The target is vitellogenin-1 (vit-1) from Caenorhabditis elegans.

Target sequence: SVCKVQKNQIRTFDDVLYNTPLTTCYSLIAKDCSEEPTFAVLSKKTEKNSEEMIIKVIRGEQEIVAQLQNEEIRVKVDGKKILSEDYSAHQIERLGESDIVIELPEGEVRFDGYTIKTQLPSYSRKNQLCGLCGNNDDESTNEFYTSDNTETKDIEEFHRSYLLKNEECE

Starting antibody Fv, numbered sequentially along each chain: VH: EVQLVQSGAEVKKPGSSVKVSCKASGGTFIDYAISWVRQAPGQGLEWMGVIIPIFGKANYAQKFQGRVTITADESTSTAYMELSSLRSEDTAVYYCARGPSYRTTFDYWGQGTLVTVSS VL: NFMLTQPHSVSESPGKTVTISCTRSSGSIASNFVQWYQQRPGSAPTTVIYEDYQRPSGVPDRFSGSIDSSSNSASLTISGLKTEDEADYYCQSYDSSNHYWVFGGGTKLTVL

Folding the sequences together gives this model.
């Protein structure tokens, strides 16, 4: 299953397509919401009207932040800039000047500054995923569960429940 | 402002194909999906399928699977719907429609293209 | 997959209020947003309500949408009815299970 985020659009793991504009605040894209979480993927826009994103991947106790700068992907691991020759030591693969893959425990995230593709096995954590990418249950009728597990048909309410709002973003 | 301008009316024989164009102007073509909806004379609206440019993929209603092809040309901001193996029941006005939410909403409609299938 | 059922026709006098229903056959009406389209004779449809109750710019506030989960239906309400409101009205929702858009059968509104 693949979840794709690009240009204010999300196609979920269950193949549901909706238009939810990201903001300059981080939003939860996909997370292992089991009793022992192993990863989380978050994203925000670099600027209010930009299609360019910043991605944050939490993997175990490690935080990976990546963004496109001057047409080259810049990666920080736990706040420290990592050069491309060190990517493999952090389970990151460079596929091109602006295109990387970040390994997850049971999948991967591909990112090029404008598109986030989160790929997980189809059997992975059925009904135990949460976020804007949905719960990966092979049912498109129940994709919109808020962060407190309440079903909604309101896209804005759904998005707001995964928004990490603070005073430095809007 | 966004406009969707469709190609002109066509008269076709049974068994042939028709290709209807939908040119978008105003706004950004690739940022949204273009759906095709038809309406037989005196009948209601029937969704046929959608092209989803951001994923590079078209999806079709089951009824038309195998007979309809929906494509897009980004360089000309034009979407196309081709319906093959035409029957008299395919006589209808064919509309393209665009929406800000791919899931449920159409906010702009083309003017419609009458396709008449007669023997 | 589900169907959306609308009355075939409704009529009412100018200045009065009319309500057009849209009943979903299986699954919850609340699972997906409902849109309403107006189509005058010889014209393409236009949107009068999107996402259950929102009005596009230019649509008068006498048009309103609502959802009734107990009857599993959506409604379009037109108050202060005018002769220009005479048209066909279609509800529409998304069938997430089968990945396609469903239209209601349409309702002809006559203003007498």
């Amino acid at each position: 299953s693949v979840c794709k985020v690009q240009k204010n659009q999300i196609r979920t793991f269950d193949d549901v397509l909706y238009n939810t504009p990201l903001t300059t605040c981080y939003s939860l894209i996909a997370k292992d919401c089991s009793e022992e979480p192993t990863f989380a993927v978050l994203s925000k826009k670099t600027e209010k009207n930009s299609e360019e994103m910043i991605i944050k991947v939490i993997r175990g106790e490690q935080e990976i932040v990546a963004q496109l700068q001057n047409e080259e992907i810049r990666v920080k691991v736990d706040g420290k800039k990592i050069l491309s020759e060190d990517y493999s030591a952090h389970q990151i693969e460079r596929l091109g000047e602006s295109d990387i893959v970040i390994e997850l425990p049971e999948g991967e995230v591909r990112f090029d500054g404008y598109t986030i593709k989160t790929q997980l096995p189809s059997y992975s954590r059925k009904n135990q995923l949460c976020g804007l990418c949905g719960n990966n249950d092979d049912e498109s009728t129940n994709e919109f569960y808020t962060s407190d597990n309440t079903e909604t048909k309101d896209i804005e309410e759904f998005h707001r429940s995964y928004l990490l709002k603070n005073e430095e973003c809007e | 402002e966004v406009q969707l301008v469709q190609s002109g009316a066509e008269v076709k024989k049974p068994g042939s194909s028709v290709k209807v164009s939908c040119k978008a102007s105003g706004g950004t073509f690739i940022d949204y999906a273009i759906s095709w909806v038809r309406q037989a004379p005196g009948q209601g609206l029937e969704w046929m399928g959608v092209i989803i440019p951001i994923f590079g993929k078209a999806n079709y209603a089951q009824k038309f699977q195998g007979r309809v092809t929906i494509t897009a040309d980004e360089s000309t901001s034009t979407a196309y719907m081709e319906l093959s193996s035409l029957r008299s029941e395919d006589t209808a006005v064919y509309y393209c429609a665009r929406g800000p939410s791919y899931r449920t909403t159409f906010d702009y409609w083309g003017q419609g293209t009458l396709v008449t299938v007669s023997s | 997959n589900f169907m959306l059922t609308q009355p075939h026709s409704v009529s009412e006098s100018p200045g009065k209020t009319v309500t057009i229903s849209c009943t979903r056959s299986s699954g919850s009406i609340a699972s997906n947003f409902v849109q309403w389209y107006q189509q005058r004779p010889g014209s393409a449809p236009t949107t009068v309500i999107y996402e259950d109750y929102q009005r596009p710019s230019g649509v008068p506030d006498r048009f309103s949408g609502s959802i009734d989960s107990s009857s599993n239906s959506a409604s379009l309400t037109i108050s202060g009815l005018k002769t220009e409101d005479e048209a066909d009205y279609y509800c529409q929702s998304y069938d997430s299970s089968n990945h396609y858009w469903v239209f209601g059968g349409g309702t002809k509104l006559t203003v007498l």

All structures here are predicted, and every effect on binding is computed from them rather than measured.

## Trial 1: CDR-H2 and L2

Heavy-chain F55→E + light-chain D52→E scores as poorly as the starting design. Neither antibody can be placed reliably on the target, so there are no contacts to compare. The starting design remains the incumbent.

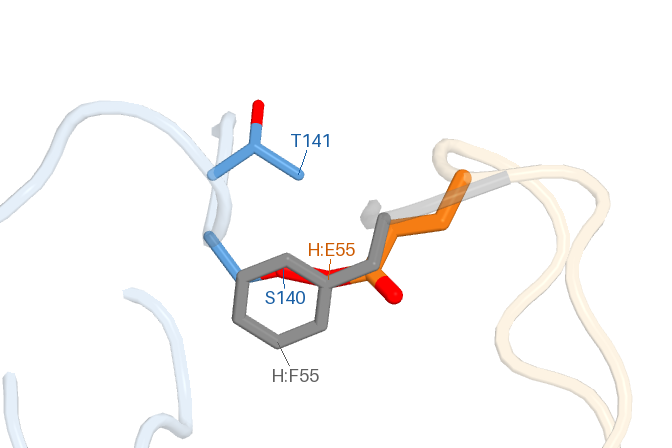
Heavy-chain F55→E, old side chain gray and new orange, with target S140 and T141 in blue and the old binder overlaid on the new pose. The close-ups each come from a single predicted structure, whose polar contacts are dashed; some don't hold up in repeat predictions, and the text doesn't count them.

## Trial 2: CDR-H1 and H3

Heavy-chain I30→S + D31→N + P100→V is predicted to bind no better. The docking is still uncertain, and the substitutions are dropped.

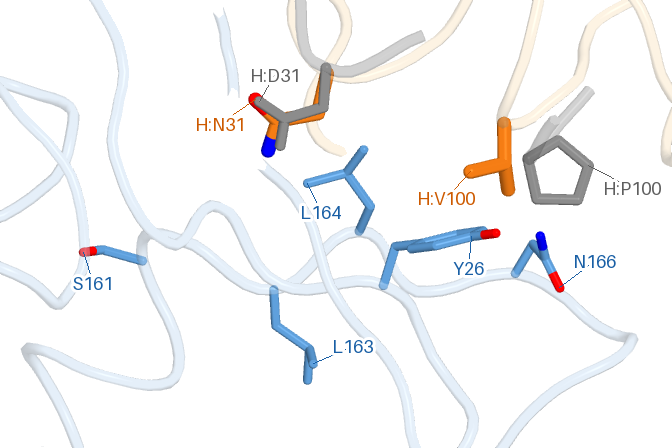
Overlay of heavy-chain D31→N + P100→V, with target Y26, L164 and N166.

## Trial 3: CDR-H1

Heavy-chain I30→R + D31→N leaves the score just as poor. A more positive loop does not define a binding mode, and the incumbent stands.

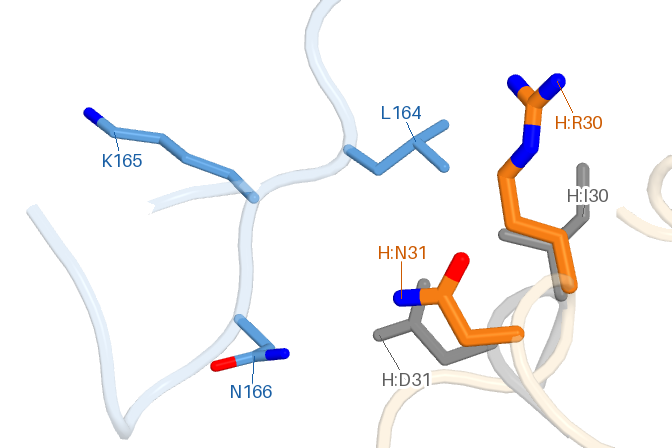
Overlay of heavy-chain I30→R + D31→N, with target L164, K165 and N166.

## Trial 4: CDR-H1 and H3

Heavy-chain I30→S + D31→Y + S101→G ties with the incumbent. Again the complex is too uncertain to interpret, and nothing is kept.

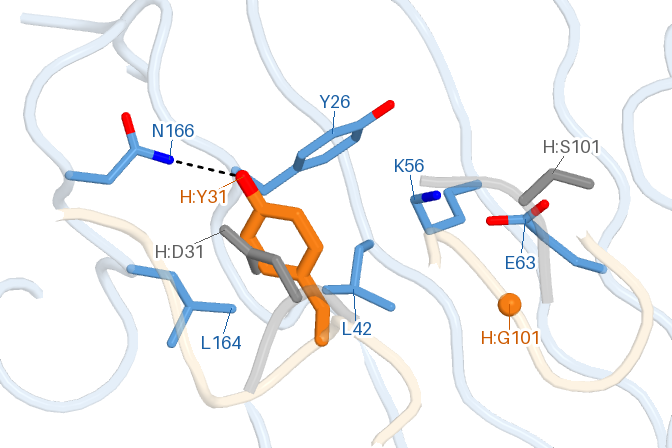
Overlay of heavy-chain D31→Y + S101→G, with target Y26, L42, K56 and E63.

## Trial 5: CDR-H1 and L3

Heavy-chain I30→S + light-chain H99→K is predicted to bind far better and becomes the incumbent. A credible complex appears, with heavy-chain S30 against target L164 and light-chain K99 against target E61. A small serine may fit beside the leucine more easily, and lysine plausibly suits an acidic neighbor. S30 did not rescue trials 2 or 4, however, and neither substitution is tested alone.

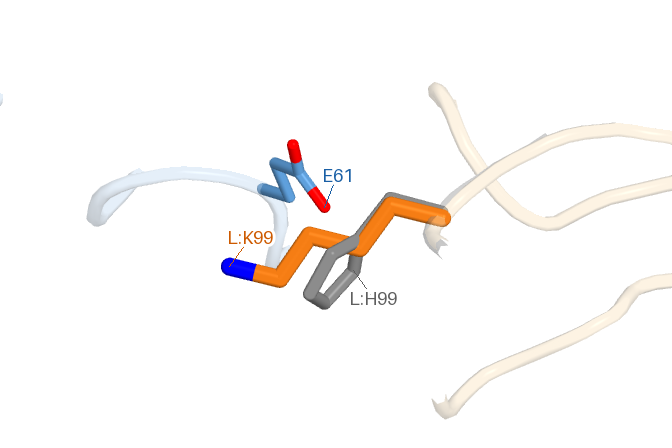
Overlay of light-chain H99→K, with target E61.

## Trial 6: CDR-H2 and L3

Heavy-chain I52→R + light-chain Y100→G is far inferior by the score and is discarded. In the incumbent, heavy-chain I52 rests on target I58, while light-chain Y100 makes no consistent contact. The variant loses its reliable placement, perhaps because a long, charged arginine suits that hydrophobic spot poorly, though the glycine could contribute.

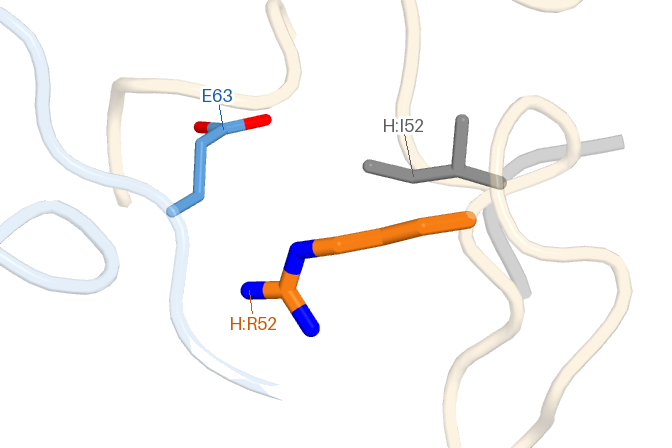
Overlay of heavy-chain I52→R, with target E63.

## Trial 7: CDR-H1

With heavy-chain T28→Y + D31→I, the design is predicted to bind slightly more tightly, and both are carried forward.

Heavy-chain T28 hydrogen-bonds to target N166. The larger tyrosine instead reaches the backbone of target Y26 with a hydrogen bond and lies against Y26, L164 and N166. Heavy-chain position 31 gives up a salt bridge to target K56 but keeps touching L164, and its isoleucine also packs against target Y26, L42, K56 and I58.

Nonpolar bulk seems to suit this largely hydrophobic patch, with the lost salt bridge perhaps limiting the gain. Elsewhere, heavy-chain S101 trades contact with target E63 for a hydrogen bond to D78, and heavy-chain S30 leaves target L164.

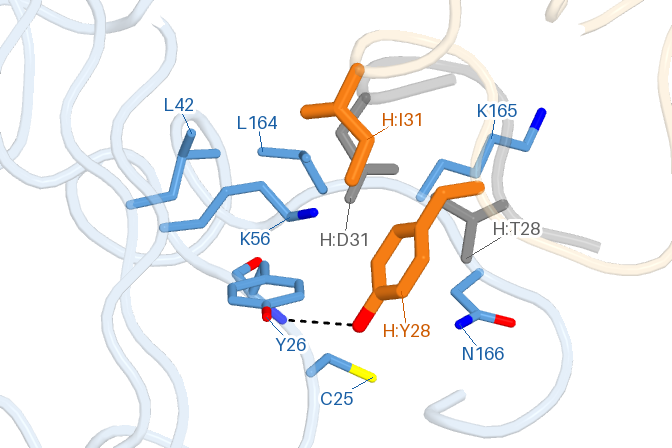
Heavy-chain T28→Y + D31→I, with target Y26, L42, K56, L164 and N166.

## Trial 8: CDR-H1 and H3

Heavy-chain G27→E + I31→V + T104→N is predicted to bind far worse, so the incumbent stays. Beforehand, heavy-chain G27 grazes target K165 and N166, heavy-chain I31 covers the hydrophobic patch, and heavy-chain T104 meets target D78. Afterward no dependable pose remains. Losing glycine's backbone freedom or shortening the isoleucine could matter, but the three effects cannot be separated.

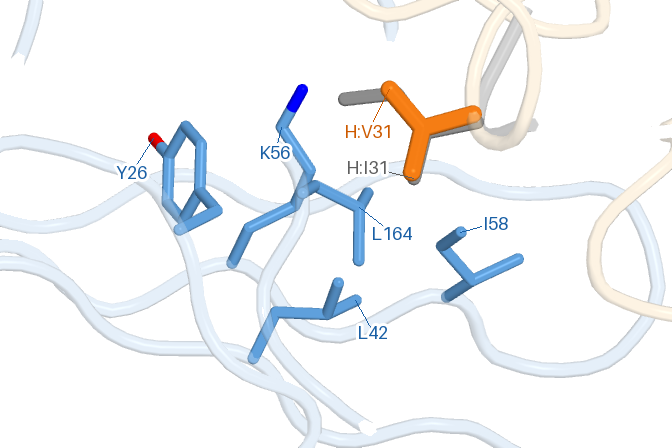
Heavy-chain I31→V, with target Y26, L42, K56, I58 and L164.

## Trial 9: CDR-H1 and H3

Heavy-chain I31→F + Y102→R is predicted to bind much more weakly and is not kept. The phenylalanine touches the same target residues as the isoleucine, and the arginine adds a salt bridge to its position's existing contact with target E61. However, heavy-chain S101 and T104 lose target D78, and light-chain Y94 loses its hydrogen bond to target E61. The new side chains may shift neighboring loops at a cost that the added contacts do not repay.

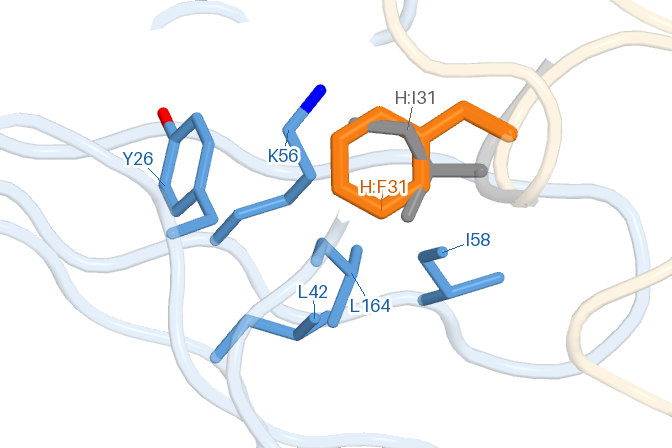
Heavy-chain I31→F, with target Y26, L42, K56, I58 and L164.

## Trial 10: CDR-H1 and L3

Heavy-chain Y28→T + heavy-chain Y32→H + light-chain K99→H is slightly superior by the score and takes over as incumbent. The restored heavy-chain T28 gives up target Y26, touches L164 and hydrogen-bonds to N166. The restored light-chain H99 holds target E61 by a hydrogen bond in place of a salt bridge, so lysine is dispensable in this background.

Heavy-chain position 32 has no persistent contact either way. Heavy-chain F55 gains a backbone hydrogen bond to target K31, and heavy-chain S30 replaces I31 against target L164. These mixed changes do not clearly explain the gain.

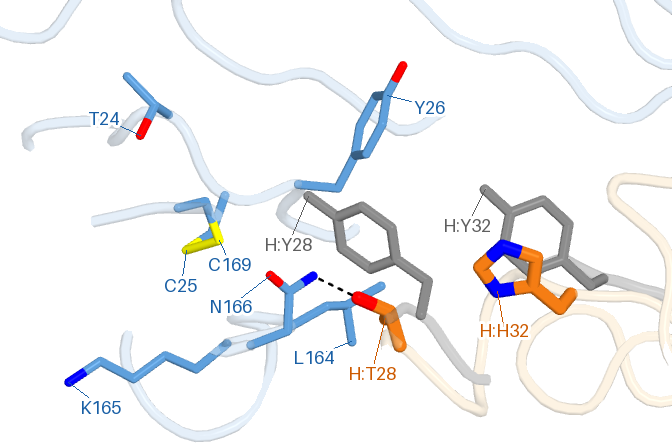
Heavy-chain Y28→T + Y32→H, with target Y26, L164 and N166.

## Trial 11: CDR-H1 and L1

Heavy-chain H32→Y + light-chain F33→Y leaves predicted binding about the same, and the incumbent holds. Heavy-chain position 32 still lacks a steady partner. Light-chain Y33 leans on target K80, which the phenylalanine only brushes, while heavy-chain R103 swaps its salt bridge with target E61 for a hydrogen bond to that residue's backbone. These effects may cancel.

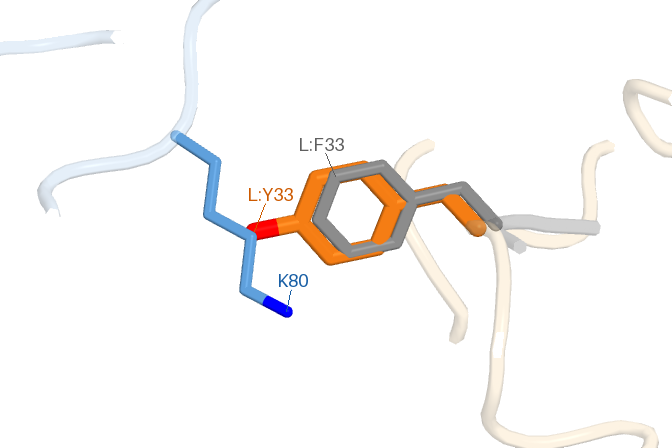
Light-chain F33→Y, with target K80.

## Trial 12: CDR-H2 and H3

Heavy-chain I52→R + G99→S is predicted to bind worse and is dropped. The arginine still touches target I58, and position 99 of the heavy chain has no regular contact before or after. Heavy-chain I31 moves from target Y26 to L42 and K56, while heavy-chain S30 and I54 lose target L164 and L28, respectively. Accommodating arginine may push these loops out of position.

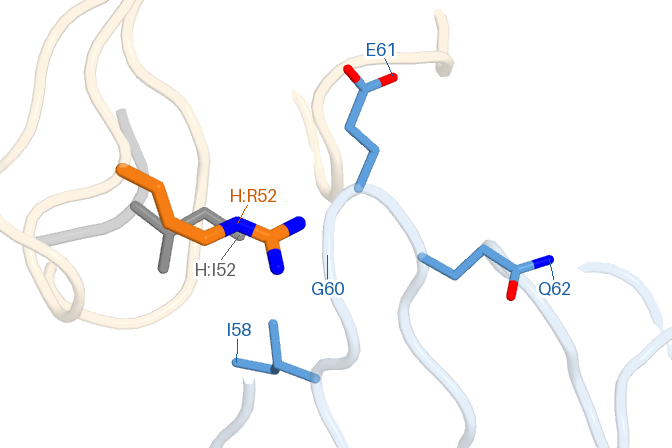
Heavy-chain I52→R, with target I58, G60, E61 and Q62.

## Trial 13: CDR-H1 and H2

Heavy-chain I31→D + H32→Y + N59→K is far inferior by the score, and none is retained. In the incumbent, heavy-chain I31 touches target Y26 and heavy-chain N59 hydrogen-bonds to target E61; the variant cannot be docked with confidence. Heavy-chain D31 and Y32 were both compatible with a defined pose in trial 5, which casts suspicion on the new lysine without isolating it.

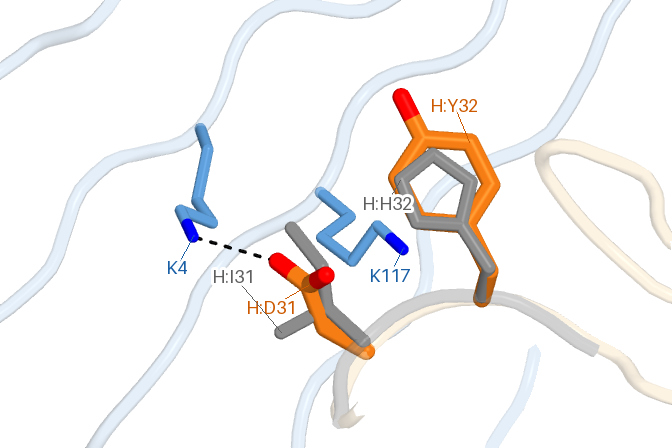
Overlay of heavy-chain I31→D + H32→Y, with target K4 and K117.

## Trial 14: CDR-H3

Heavy-chain T105→A scores about level with the incumbent and is not adopted. Neither side chain engages the target steadily. Heavy-chain K57 gains a salt bridge to target E36, while heavy-chain I52 and F55 lose packing against target I58 and A40, respectively. The threonine appears to matter little.

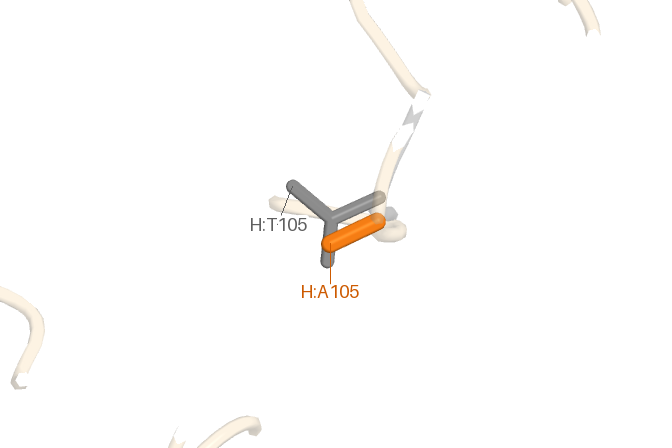
Heavy-chain T105→A, with no target residue near enough to draw.

## Trial 15: CDR-H1 and H3

Heavy-chain T28→Y + P100→E is predicted to bind more tightly and becomes the incumbent. The tyrosine again exchanges a hydrogen bond to target N166 for one to the Y26 backbone, and spreads across target Y26, L164 and N166. Heavy-chain I31 regains target L164.

Heavy-chain P100 only skims target E63, and the glutamate puts a like charge near it, which would ordinarily be unfavorable. The contacts therefore point toward the tyrosine, although removing proline might also relax the loop.

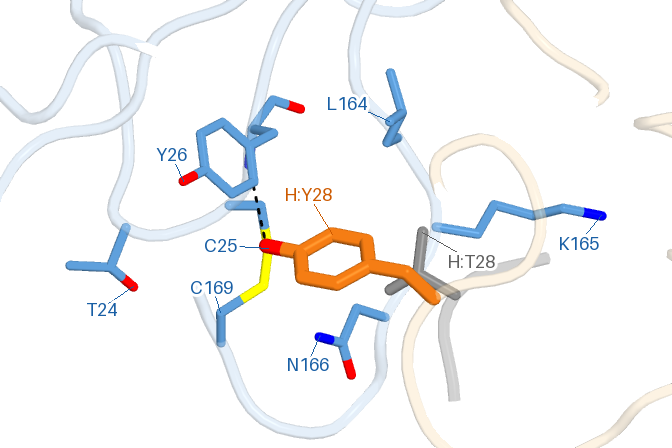
Heavy-chain T28→Y, with target Y26, L164 and N166.

## Trial 16: CDR-H2 and L3

For heavy-chain I52→R + light-chain N98→L, predicted binding is far weaker, and the incumbent stays. The arginine replaces a glancing contact with target I58 by a salt bridge to E61, while light-chain position 98 remains without a stable partner. Heavy-chain I31 and I54 gain target I58, but heavy-chain S30 and I31 lose target L164, and the latter also loses target Y26. As in trial 12, arginine may displace CDR-H1 from that surface.

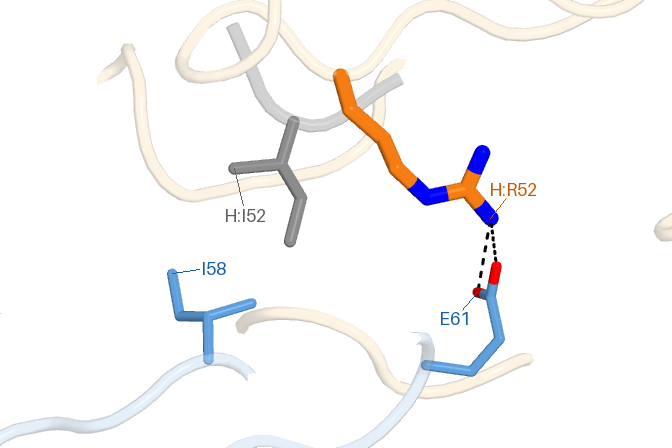
Heavy-chain I52→R, with target I58 and E61.

## Trial 17: CDR-L3

Light-chain Y100→G makes essentially no difference to the score and is not kept. Neither residue contacts the target consistently. Packing grows around target G60 and E61 but thins at L164, and heavy-chain N59 loses its hydrogen bond to target E61. This tolerance suggests that heavy-chain I52→R drove the loss in trial 6, although the background differs.

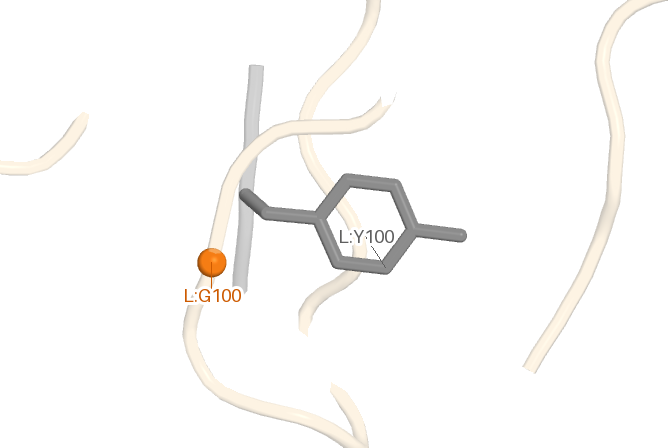
Light-chain Y100→G, with no target residue near enough to draw.

## The resulting design

The best design comes from trial 15. It carries heavy-chain T28→Y + I30→S + D31→I + Y32→H + P100→E with the original light chain. It is predicted to bind far better than the start, and its modelled interface is moderately confident.

Final sequence: VH: EVQLVQSGAEVKKPGSSVKVSCKASGGYFSIHAISWVRQAPGQGLEWMGVIIPIFGKANYAQKFQGRVTITADESTSTAYMELSSLRSEDTAVYYCARGESYRTTFDYWGQGTLVTVSS VL: NFMLTQPHSVSESPGKTVTISCTRSSGSIASNFVQWYQQRPGSAPTTVIYEDYQRPSGVPDRFSGSIDSSSNSASLTISGLKTEDEADYYCQSYDSSNHYWVFGGGTKLTVL

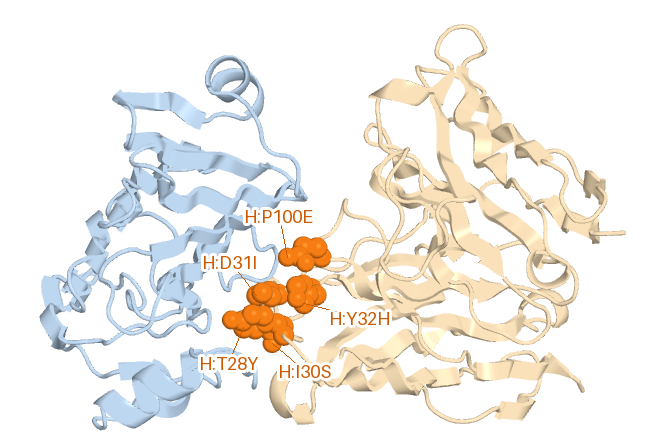
The final complex, target pale blue and binder pale orange, with side chains that differ from the start as orange spheres.

## What the target wants

The predictions favor covering target Y26 and L164 with CDR-H1. In the heavy chain, that means an aromatic hydrogen-bond donor at 28, a small residue at 30 and isoleucine at 31, though each was introduced alongside other substitutions. Hydrophobic heavy-chain I54 and F55 extend this surface over target L28, P37 to A40 and I58, and their backbones hydrogen-bond to target K31.

Target E61 anchors a polar network, with hydrogen bonds from heavy-chain N59 and light-chain Y94 and H99, a salt bridge from heavy-chain R103 and packing from heavy-chain Y102. Nearby, heavy-chain R103 and T104 rest on target D78.

The predictions disfavor adding more positive residues around this site: every variant with heavy-chain R52, R102 or K59 fares worse, even when a new salt bridge forms. Designs replacing heavy-chain I31 with valine, phenylalanine or aspartate also fall far behind. All of these include other substitutions, so the blame is inferred. Changing heavy-chain T105 or light-chain Y100 offers little. The favored binder keeps both the hydrophobic patch and the E61 network engaged at once.